# Nanobody design against a HAD family hydrolase: a study guide

Target, HAD family hydrolase from Rhizobium: MLKWMIFDADGVLVDSELVAAVVLTEQLTKAGVAISGQFVRSCLMGRTRTGVERILRRYFQFIVPSTFWESYYIERACRFEKELAIVPEAANCIQAFRDKGIKTVVATDASQSKVSRNFEIVGLTAMFDFPIISGAALATSKRSKTYFARVLELLNVDAEECAFIDDRCFSARNAMHMGIRSYGYVGPGAHGDSLRFSKANIPMILNLGDLVQIASCD

Starting nanobody, numbered sequentially along the chain: EVQLVESGGGLVQPGGSLRLSCAASGRTLSDSVMGWFRQAPGQEREFVALIYPGDGSTDYSDSAKGRFTISRDNAKNTVYLQMNSLKPEDTGVYFCAAVSTDPDDDEYWGQGTQVTVSS

Co-folded model of the target and the binder:
């Protein structure tokens, strides 16, 4: 019996990664970098600051100025206030699980404060049955099975009693390897890991409205 | 070990055509953004063309648009650059590159192939 549905936030419930990619592309273009939004979305989003700087230096001959990131974060926060949107069907999806008596929680590598603010902006704050489980707060990340072991411990459940959805394949794969029924989100706002999900034999969800039926089947 | 090996470079007259190939080994790169960059003598390396995994969408530099076509054959783990209407300013070393969409994966470069456009 499914007891918990675990959601990623960015790229699954809110379109924050899409908005962030638009802002990064604009800031790089203003700085004179000949870079497309598609490259930013595909190759830069999700990387560390240092990783992004390395790619920009190596592939675009751009050395990131010392003030660049603070300007980016300020503009990104401003853009979230104006343009951040809920992913289609996200609220309905969460409510459908709760209507079946299945509890809901968020698992994220982002800071608790970032995700909480984004949920306030889009109206999702009151829809979960447990505090946001941030990898940063646990000194681990979804890149490690340790994160998912910690999630199971915090929820006091067996892996078979949980399902998980993320738009990043490494995350869904690690949950799957812990025995958690795992899904890849590939619809609007997602990072775009469909080829990786396919290679890992992770079921893909295009429309969050379909998830409750698919994940609730025994 | 991942290796990218370019071929197909050479000397060609203005207006001519060349087809560059980049064979990848050591790992399947079908889930990476693949591309071509070039470096003229005394210049910085510049972007030429990119091809994305999945839908196969492409980006081209302004100088390449309309003359060059990037394509990939995932079965052969190979990316191609068809270069038509070549100009002397296209002269340089052409590098194949792979940038993973997984932030934990490395980026890879080939050693380059020389293209020389002169009469």
């Amino acid at each position: 019996m499914l007891k918990w549905m675990i959601f990623d936030a960015d790229g699954v419930l809110v379109d924050s990664e899409l908005v962030a990619a638009v802002v990064l592309t604009e800031q790089l273009t203003k700085a004179g970098v000949a870079i497309s939004g598609q490259f930013v979305r595909s190759c830069l989003m999700g990387r560390t600051r240092t990783g992004v700087e390395r790619i920009l230096r190596r592939y675009f001959q751009f050395i990131v100025p010392s003030t660049f990131w603070e300007s980016y974060y300020i503009e990104r926060a401003c853009r979230f206030e104006k343009e951040l949107a809920i992913v289609p069907e996200a609220a309905n999806c969460i409510q459908a699980f709760r209507d079946k008596g299945i509890k809901t929680v968020v698992a994220t590598d982002a800071s608790q404060s970032k995700v909480s603010r984004n949920f306030e902006i889009v109206g999702l704050t009151a829809m979960f049955d447990f505090p946001i489980i941030s990898g940063a707060a646990l000194a681990t990340s979804k890149r490690s099975k340790t994160y998912f072991a910690r999630v199971l411990e915090l929820l006091n459940v067996d892996a078979e009693e949980c399902a998980f959805i993320d738009d990043r394949c490494f995350s869904a794969r690690n949950a799957m390897h812990m025995g958690i029924r795992s899904y890849g989100y590939v619809g609007p706002g997602a990072h775009g890991d469909s080829l990786r999900f396919s290679k890992a034999n992770i079921p893909m969800i295009l429309n969050l409205g379909d998830l409750v039926q698919i994940a609730s089947c025994d | 070990e991942v290796q990218l090996v370019e071929s197909g470079g050479g000397l060609v007259q203005p207006g001519g055509s060349l087809r560059l190939s980049c064979a990848a080994s050591g790992r399947t790169l079908s889930d990476s953004v693949m591309g071509w960059f070039r470096q003229a003598p005394g210049q910085e390396r510049e972007f030429v063309a990119l091809i994305y995994p999945g839908d196969g969408s492409t980006d081209y530099s302004d100088s390449a648009k309309g003359r060059f076509t990037i394509s990939r054959d995932n079965a052969k783990n190979t990316v191609y650059l068809q270069m038509n209407s070549l100009k002397p300013e296209d002269t340089g070393v052409y590098f194949c590159a792979a940038v993973s969409t997984d932030p934990d994966d490395d980026e890879y470069w080939g050693q380059g192939t020389q293209v020389t456009v002169s009469s």

Everything below, structures and outcomes alike, is a computed prediction of binding based on how a model judges the interface; nothing has been measured.

## CDR1 and CDR3 beside Arg196 and Lys199

Problem: Residue 30 of the binder lies in CDR1. The starting nanobody is the template. Is Ser30→Asp likely to strengthen binding?

Solution: Yes, likely; the design is predicted to bind better, and it becomes the template. In the binder, Ser30 makes only slight contact with the target's Leu195 and Lys199. Asp30 forms a salt bridge with Lys199. Elsewhere, the backbone hydrogen bond from the binder's Thr101 to the target's Arg168 is lost. A plausible reason for the gain is charge: an acidic side chain suits a basic lysine better than a small neutral one does.

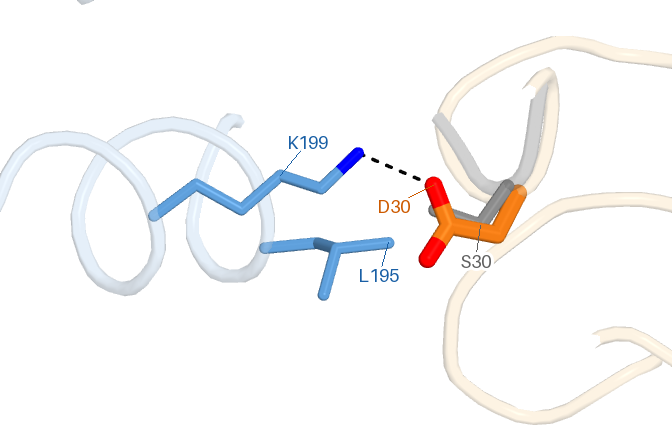
Close-up of Ser30→Asp, with the old side chain in gray, the new one in orange and the target's Leu195 and Lys199 in blue. In every panel, a dashed line is a polar contact in that particular model; only those that persist from model to model count as bonds in the text.

Problem: Residue 100 of the binder is in CDR3. Does Ser100→Ala make this nanobody a weaker binder of the target?

Solution: No, predicted binding is about unchanged, and the template stays as it was. Ser100 has two links to the target: a backbone hydrogen bond to Arg47 and a side-chain hydrogen bond to Arg196. Alanine keeps the first and loses the second, having no polar group to offer. Around it, the binder's Asp102 gains a salt bridge with Arg196, while Asp31 loses its backbone hydrogen bond to that arginine and Asp104 no longer packs against the target's Arg143. The binder's Arg27 also ends up near Arg196, a pairing of like charges. The new salt bridge may offset some of what is lost.

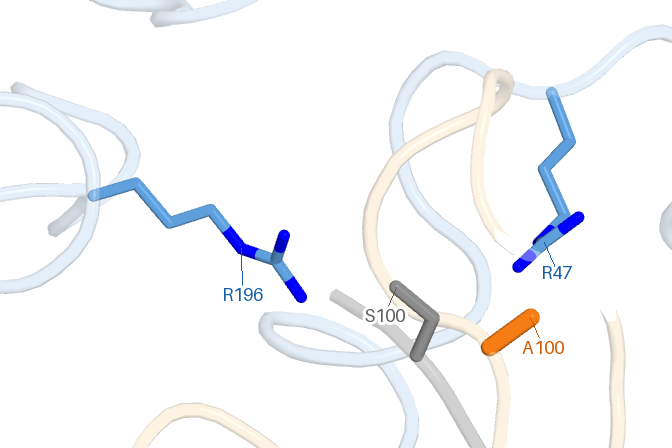
Close-up of Ser100→Ala with the target's Arg47 and Arg196.

## CDR2 and the CDR3 residues around it

Problem: Two mutations come together, Leu50→Phe in CDR2 and Asp105→Glu in CDR3. Does the pair leave the target bound more firmly than the template does?

Solution: Yes, more firmly, by prediction, and both mutations are carried into the new template. Leu50 packs against the target's Phe39; Phe50 packs against both Phe39 and Phe60. At 105, aspartate and glutamate alike form a salt bridge with the target's Arg196. One contact disappears, that of the binder's Pro103 with Arg143. The larger aromatic surface at 50 may help beside two phenylalanines, but this design cannot show which mutation deserves the credit.

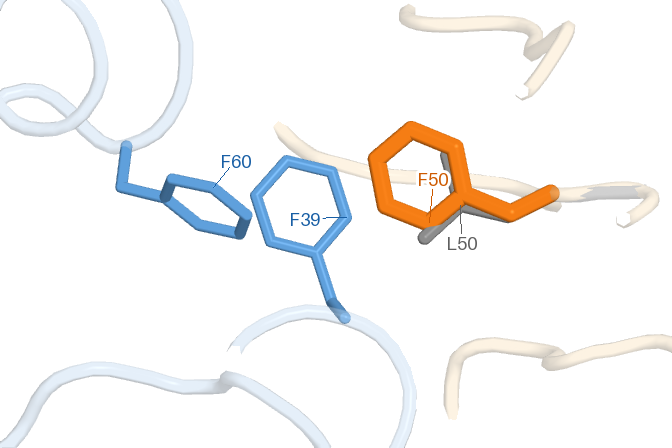
Close-up of Leu50→Phe with the target's Phe39 and Phe60.

Problem: Asp59→Arg in CDR2 is combined with Thr101→Leu in CDR3. Is the pair likely to strengthen binding?

Solution: No, it probably weakens it, and by a large margin; the template is kept. In the template, Asp59 hydrogen-bonds to the target's Ser36, while Thr101 packs on Ser42 and hydrogen-bonds to Arg196. The model cannot place either replacement with confidence, so no dependable new contacts can be described. Leucine's side chain cannot form hydrogen bonds, and arginine swaps a negative charge for a positive one on a much longer side chain, so both original polar links are probably hard to replace. How the harm divides between the two mutations is unresolved.

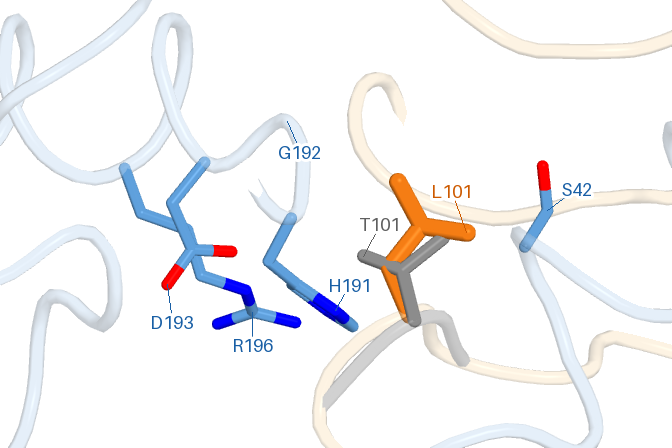
Close-up of Thr101→Leu with the target's Ser42, His191, Gly192, Asp193 and Arg196.

Problem: Residue 53 is also in CDR2. Does Pro53→Asp make the nanobody a weaker binder?

Solution: No, binding is predicted to stay about the same, and the template does not change. Pro53 has only a light contact with the target's Leu195, and Asp53 has no steady contact with the target at all. With so little resting on this side chain, there is probably little to lose. A charge added here also finds no partner, unlike the one added at position 30.

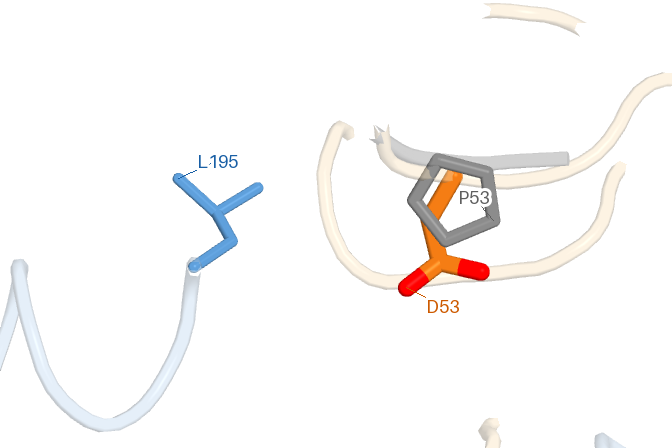
Close-up of Pro53→Asp with the target's Leu195.

## Return to CDR1

Problem: The template now carries Asp30. Does Asp30→Gln leave the target bound more firmly?

Solution: No, less firmly, according to the prediction, so Asp30 stays. The aspartate's salt bridge with the target's Lys199 is gone, and Gln30 only grazes Leu195 and Lys199. The binder's Pro103 also stops packing on the target's Phe170. Glutamine is polar but uncharged, so the likely reason is the missing ionic attraction to the lysine. This agrees with the first design, where the neutral Ser30 was also the poorer choice.

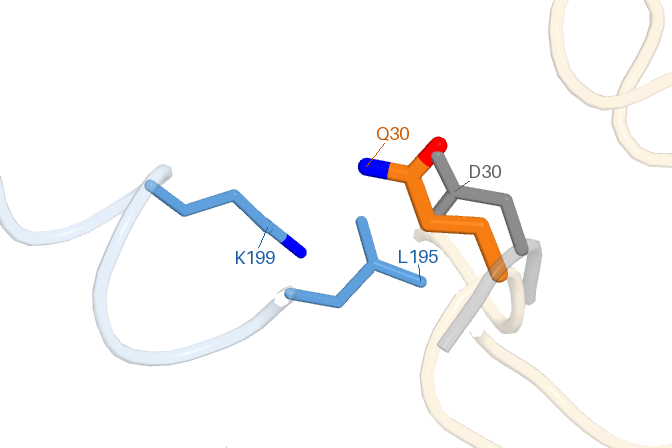
Close-up of Asp30→Gln with the target's Leu195 and Lys199.

## The middle of CDR2

Problem: Residue 52 of the binder sits in CDR2, facing a stretch of the target that includes Phe39. Is Tyr52→Arg likely to strengthen binding?

Solution: No, it probably weakens it greatly, and the template is retained. Tyr52 packs on the target's Gln38, Phe39 and Ser42, and its side chain hydrogen-bonds to Ser36 and to the backbone of Phe39. Arg52 keeps only slight contact with Gln38 and Ser42. Two other links go as well: the binder's Ser57 to Gln38, and Glu105 to Arg196. New contacts appear from the binder's Phe37 to the target's Phe60, from Arg45 to Gln61, and from the backbone of Thr101 to His191, but they do not make up the difference. The loss of the aromatic ring, which arginine cannot replace, is a likely cause.

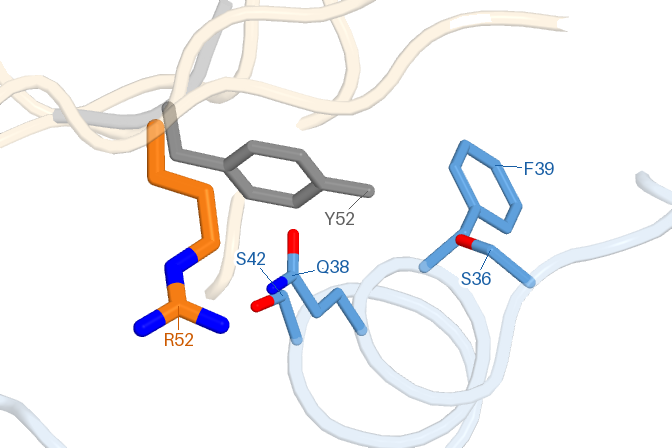
Close-up of Tyr52→Arg with the target's Ser36, Gln38, Phe39 and Ser42.

Problem: Two residues along, Gly54→Val adds a small hydrophobic side chain. Does it make the nanobody a weaker binder?

Solution: No, predicted binding is about unchanged, and the template stands. Gly54 lightly touches the target's Leu195; Val54 lightly touches Ser194 and Leu195. The extra bulk finds no substantial packing, which probably explains why it neither helps nor hurts.

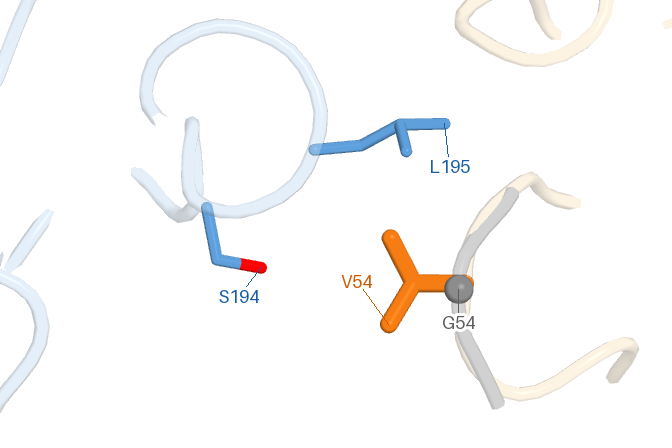
Close-up of Gly54→Val with the target's Ser194 and Leu195.

## The tips of CDR3 and CDR1

Problem: Residue 103 is in CDR3. Does Pro103→Lys leave the target bound more firmly than the template does?

Solution: No, just about as firmly, by prediction, so the proline remains. Pro103 packs on the target's Arg47 and Phe170, whereas Lys103 makes a backbone hydrogen bond to Arg47 instead. Many neighbors shift. The binder gains packing of Asp30 on Leu195 and backbone hydrogen bonds from Thr101 to His191 and from Asp102 to Arg143. It loses the hydrogen bonds from Tyr52 to Ser36 and from Ser100 to Arg196, along with the salt bridge between Asp104 and Arg143. These gains and losses may roughly cancel.

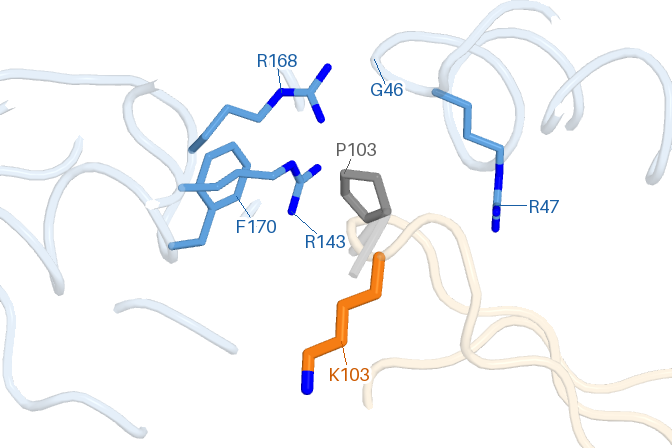
Close-up of Pro103→Lys with the target's Gly46, Arg47, Arg143, Arg168 and Phe170.

Problem: Residue 32 is in CDR1, near the target's Arg196. Is Ser32→Tyr likely to strengthen binding?

Solution: Yes, likely; the design is predicted to be better, and Tyr32 joins the template. The side chain's own contacts do not explain this, since serine and tyrosine both touch Arg196 only lightly. The visible gains are nearby, where the binder's Asp31 now packs on the target's Leu195 and Pro103 packs on Arg143. The larger tyrosine may favor these contacts indirectly, but that is a tentative reading.

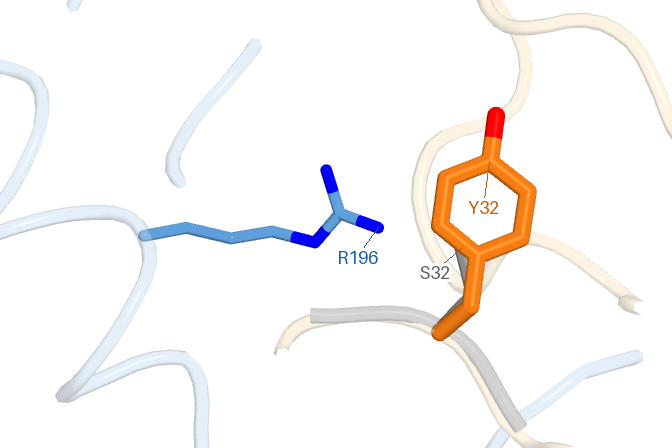
Close-up of Ser32→Tyr with the target's Arg196.

## CDR2 facing Ser36, Phe39 and Phe60

Problem: Asp59→Glu keeps the negative charge and lengthens the side chain. Does it make the nanobody a weaker binder?

Solution: No, binding is predicted to be about the same, and Asp59 is kept. Both side chains hydrogen-bond to the target's Ser36. Their shared acidic chemistry probably accounts for the match, with the added length making little difference.

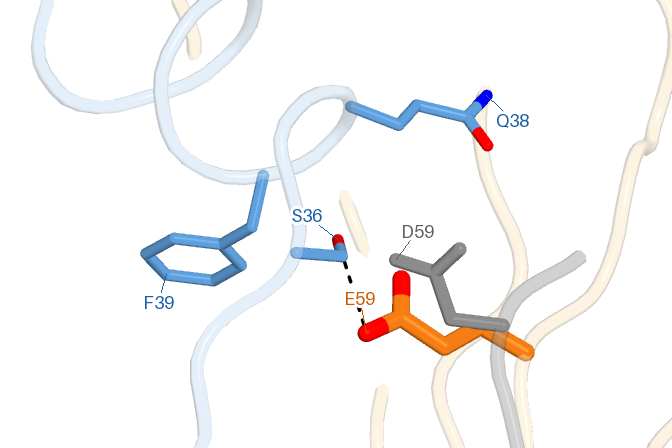
Close-up of Asp59→Glu with the target's Ser36, Gln38 and Phe39.

Problem: Thr28→Ala in CDR1 is paired with Tyr52→Asp in CDR2. Does the pair leave the target bound more firmly?

Solution: No, far less firmly, by prediction, and neither mutation is kept. Thr28 only brushes the target's Lys199, and Ala28 has no steady contact. At 52, the tyrosine's packing on Gln38, Phe39 and Ser42 and its hydrogen bond to the backbone of Phe39 give way to hydrogen bonds from Asp52 to Gln38 and Ser42. The binder's Asp102 also stops packing on Phe170. The pair does not separate the two effects, but Tyr52→Arg alone was also far worse, so loss of the aromatic ring is the likelier cause.

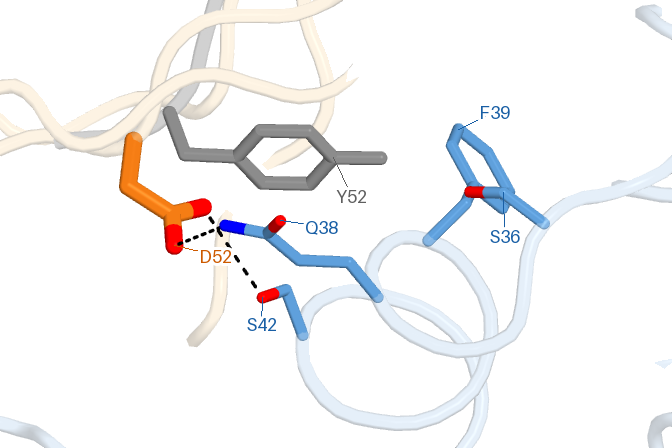
Close-up of Tyr52→Asp with the target's Ser36, Gln38, Phe39 and Ser42.

Problem: Phe50→Leu restores the original residue at position 50 while leaving Glu105 in place. Is it likely to strengthen binding?

Solution: No, it is probably neutral, and the template keeps Phe50. Leu50 still packs on the target's Phe39 but gives up Phe60. Both side chains are hydrophobic, and contact with Phe39 may be enough. The result also tempers the earlier paired design: the benefit seen there cannot simply be assigned to Phe50.

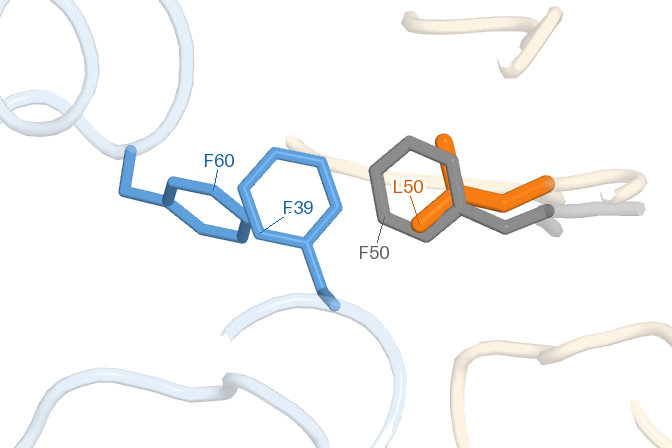
Close-up of Phe50→Leu with the target's Phe39 and Phe60.

Problem: Phe50→Ile and Asp59→Tyr are made together in CDR2. Does the pair make the nanobody a weaker binder?

Solution: Yes, much weaker, by prediction, so the template is unchanged. Ile50 packs on the target's Phe39 but not Phe60. Tyr59 packs on Ile35 and Ser36 in place of the aspartate's hydrogen bond to Ser36. The binder's Val33 gains packing on Phe39, while Val99 loses its own contact there; Asp102 loses a salt bridge with Arg173, and Pro103 its packing on Phe170. Since leucine at 50 was neutral, the loss of the acidic group at 59 is a reasonable suspect, but the pair leaves this unproven.

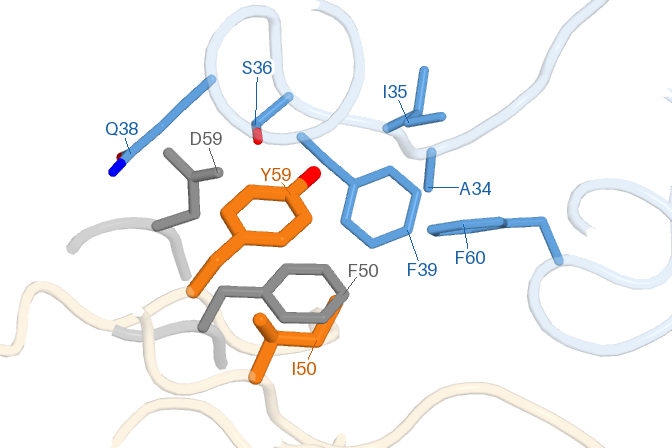
Close-up of Phe50→Ile and Asp59→Tyr with the target's Ala34, Ile35, Ser36, Gln38, Phe39 and Phe60.

## CDR3 facing Arg196

Problem: Residue 105 of the binder pairs with the target's Arg196. Does Glu105→Tyr leave the target bound more firmly?

Solution: No, less firmly, by prediction, and Glu105 is retained. The salt bridge with Arg196 disappears, and Tyr105 makes only slight contact with the target's Arg47. The binder's Asp102 exchanges its salt bridge with Arg173 for one with Arg143 and no longer packs on Phe170; Pro103 leaves Phe170 too. A new backbone hydrogen bond links the binder's Tyr108 to the target's Tyr59. The likely reason is that tyrosine lacks the negative charge that pairs with arginine.

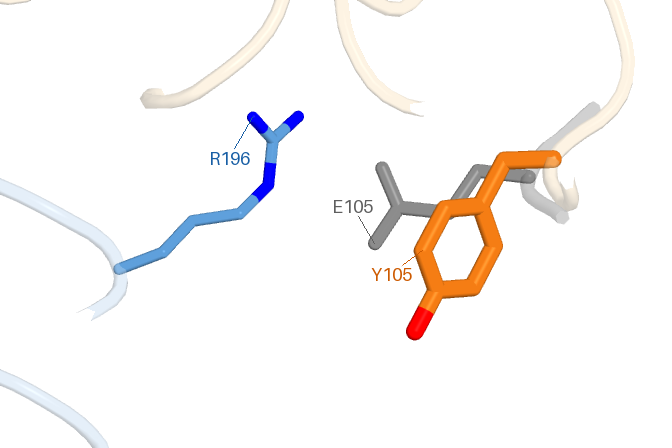
Close-up of Glu105→Tyr with the target's Arg196.

## The best design

The best design is the template that carries Asp30, Tyr32, Phe50 and Glu105. It is predicted to bind far better than the starting nanobody.

Best nanobody: EVQLVESGGGLVQPGGSLRLSCAASGRTLDDYVMGWFRQAPGQEREFVAFIYPGDGSTDYSDSAKGRFTISRDNAKNTVYLQMNSLKPEDTGVYFCAAVSTDPDEDEYWGQGTQVTVSS

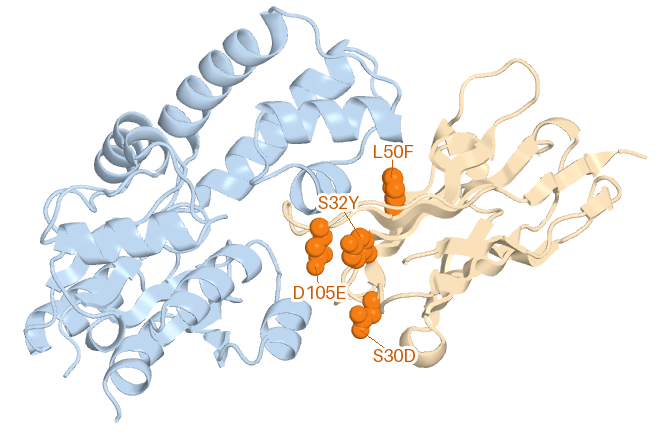
The whole final complex, with the target in pale blue, the binder in pale orange and the side chains that differ from the start shown as orange spheres.

## What this target wants from a binder

The predictions favor acidic side chains opposite the target's basic residues. At position 30, aspartate facing Lys199 does better than serine or glutamine. At 105, an acidic residue facing Arg196 is preferred to tyrosine. Asp31 and Glu107 also form salt bridges with basic target residues, though neither was varied.

In CDR2, Tyr52 appears central: it combines packing around Phe39 with hydrogen bonding, and neither arginine nor aspartate is a good substitute. Position 50 needs a hydrophobic side chain, with phenylalanine and leucine about equal. Position 59 accepts aspartate or glutamate near Ser36; arginine and tyrosine are best avoided there, with some doubt, because each was tried only alongside another mutation. The same doubt applies to leucine at 101.

Tyrosine at 32 is favored, though its contacts do not say why. Positions 53, 54, 100 and 103 tolerate the changes tried, so they offer room for variation but no demonstrated gain. Above all, the predictions advise against giving up the charges that face Lys199 and Arg196, or the aromatic ring beside Phe39.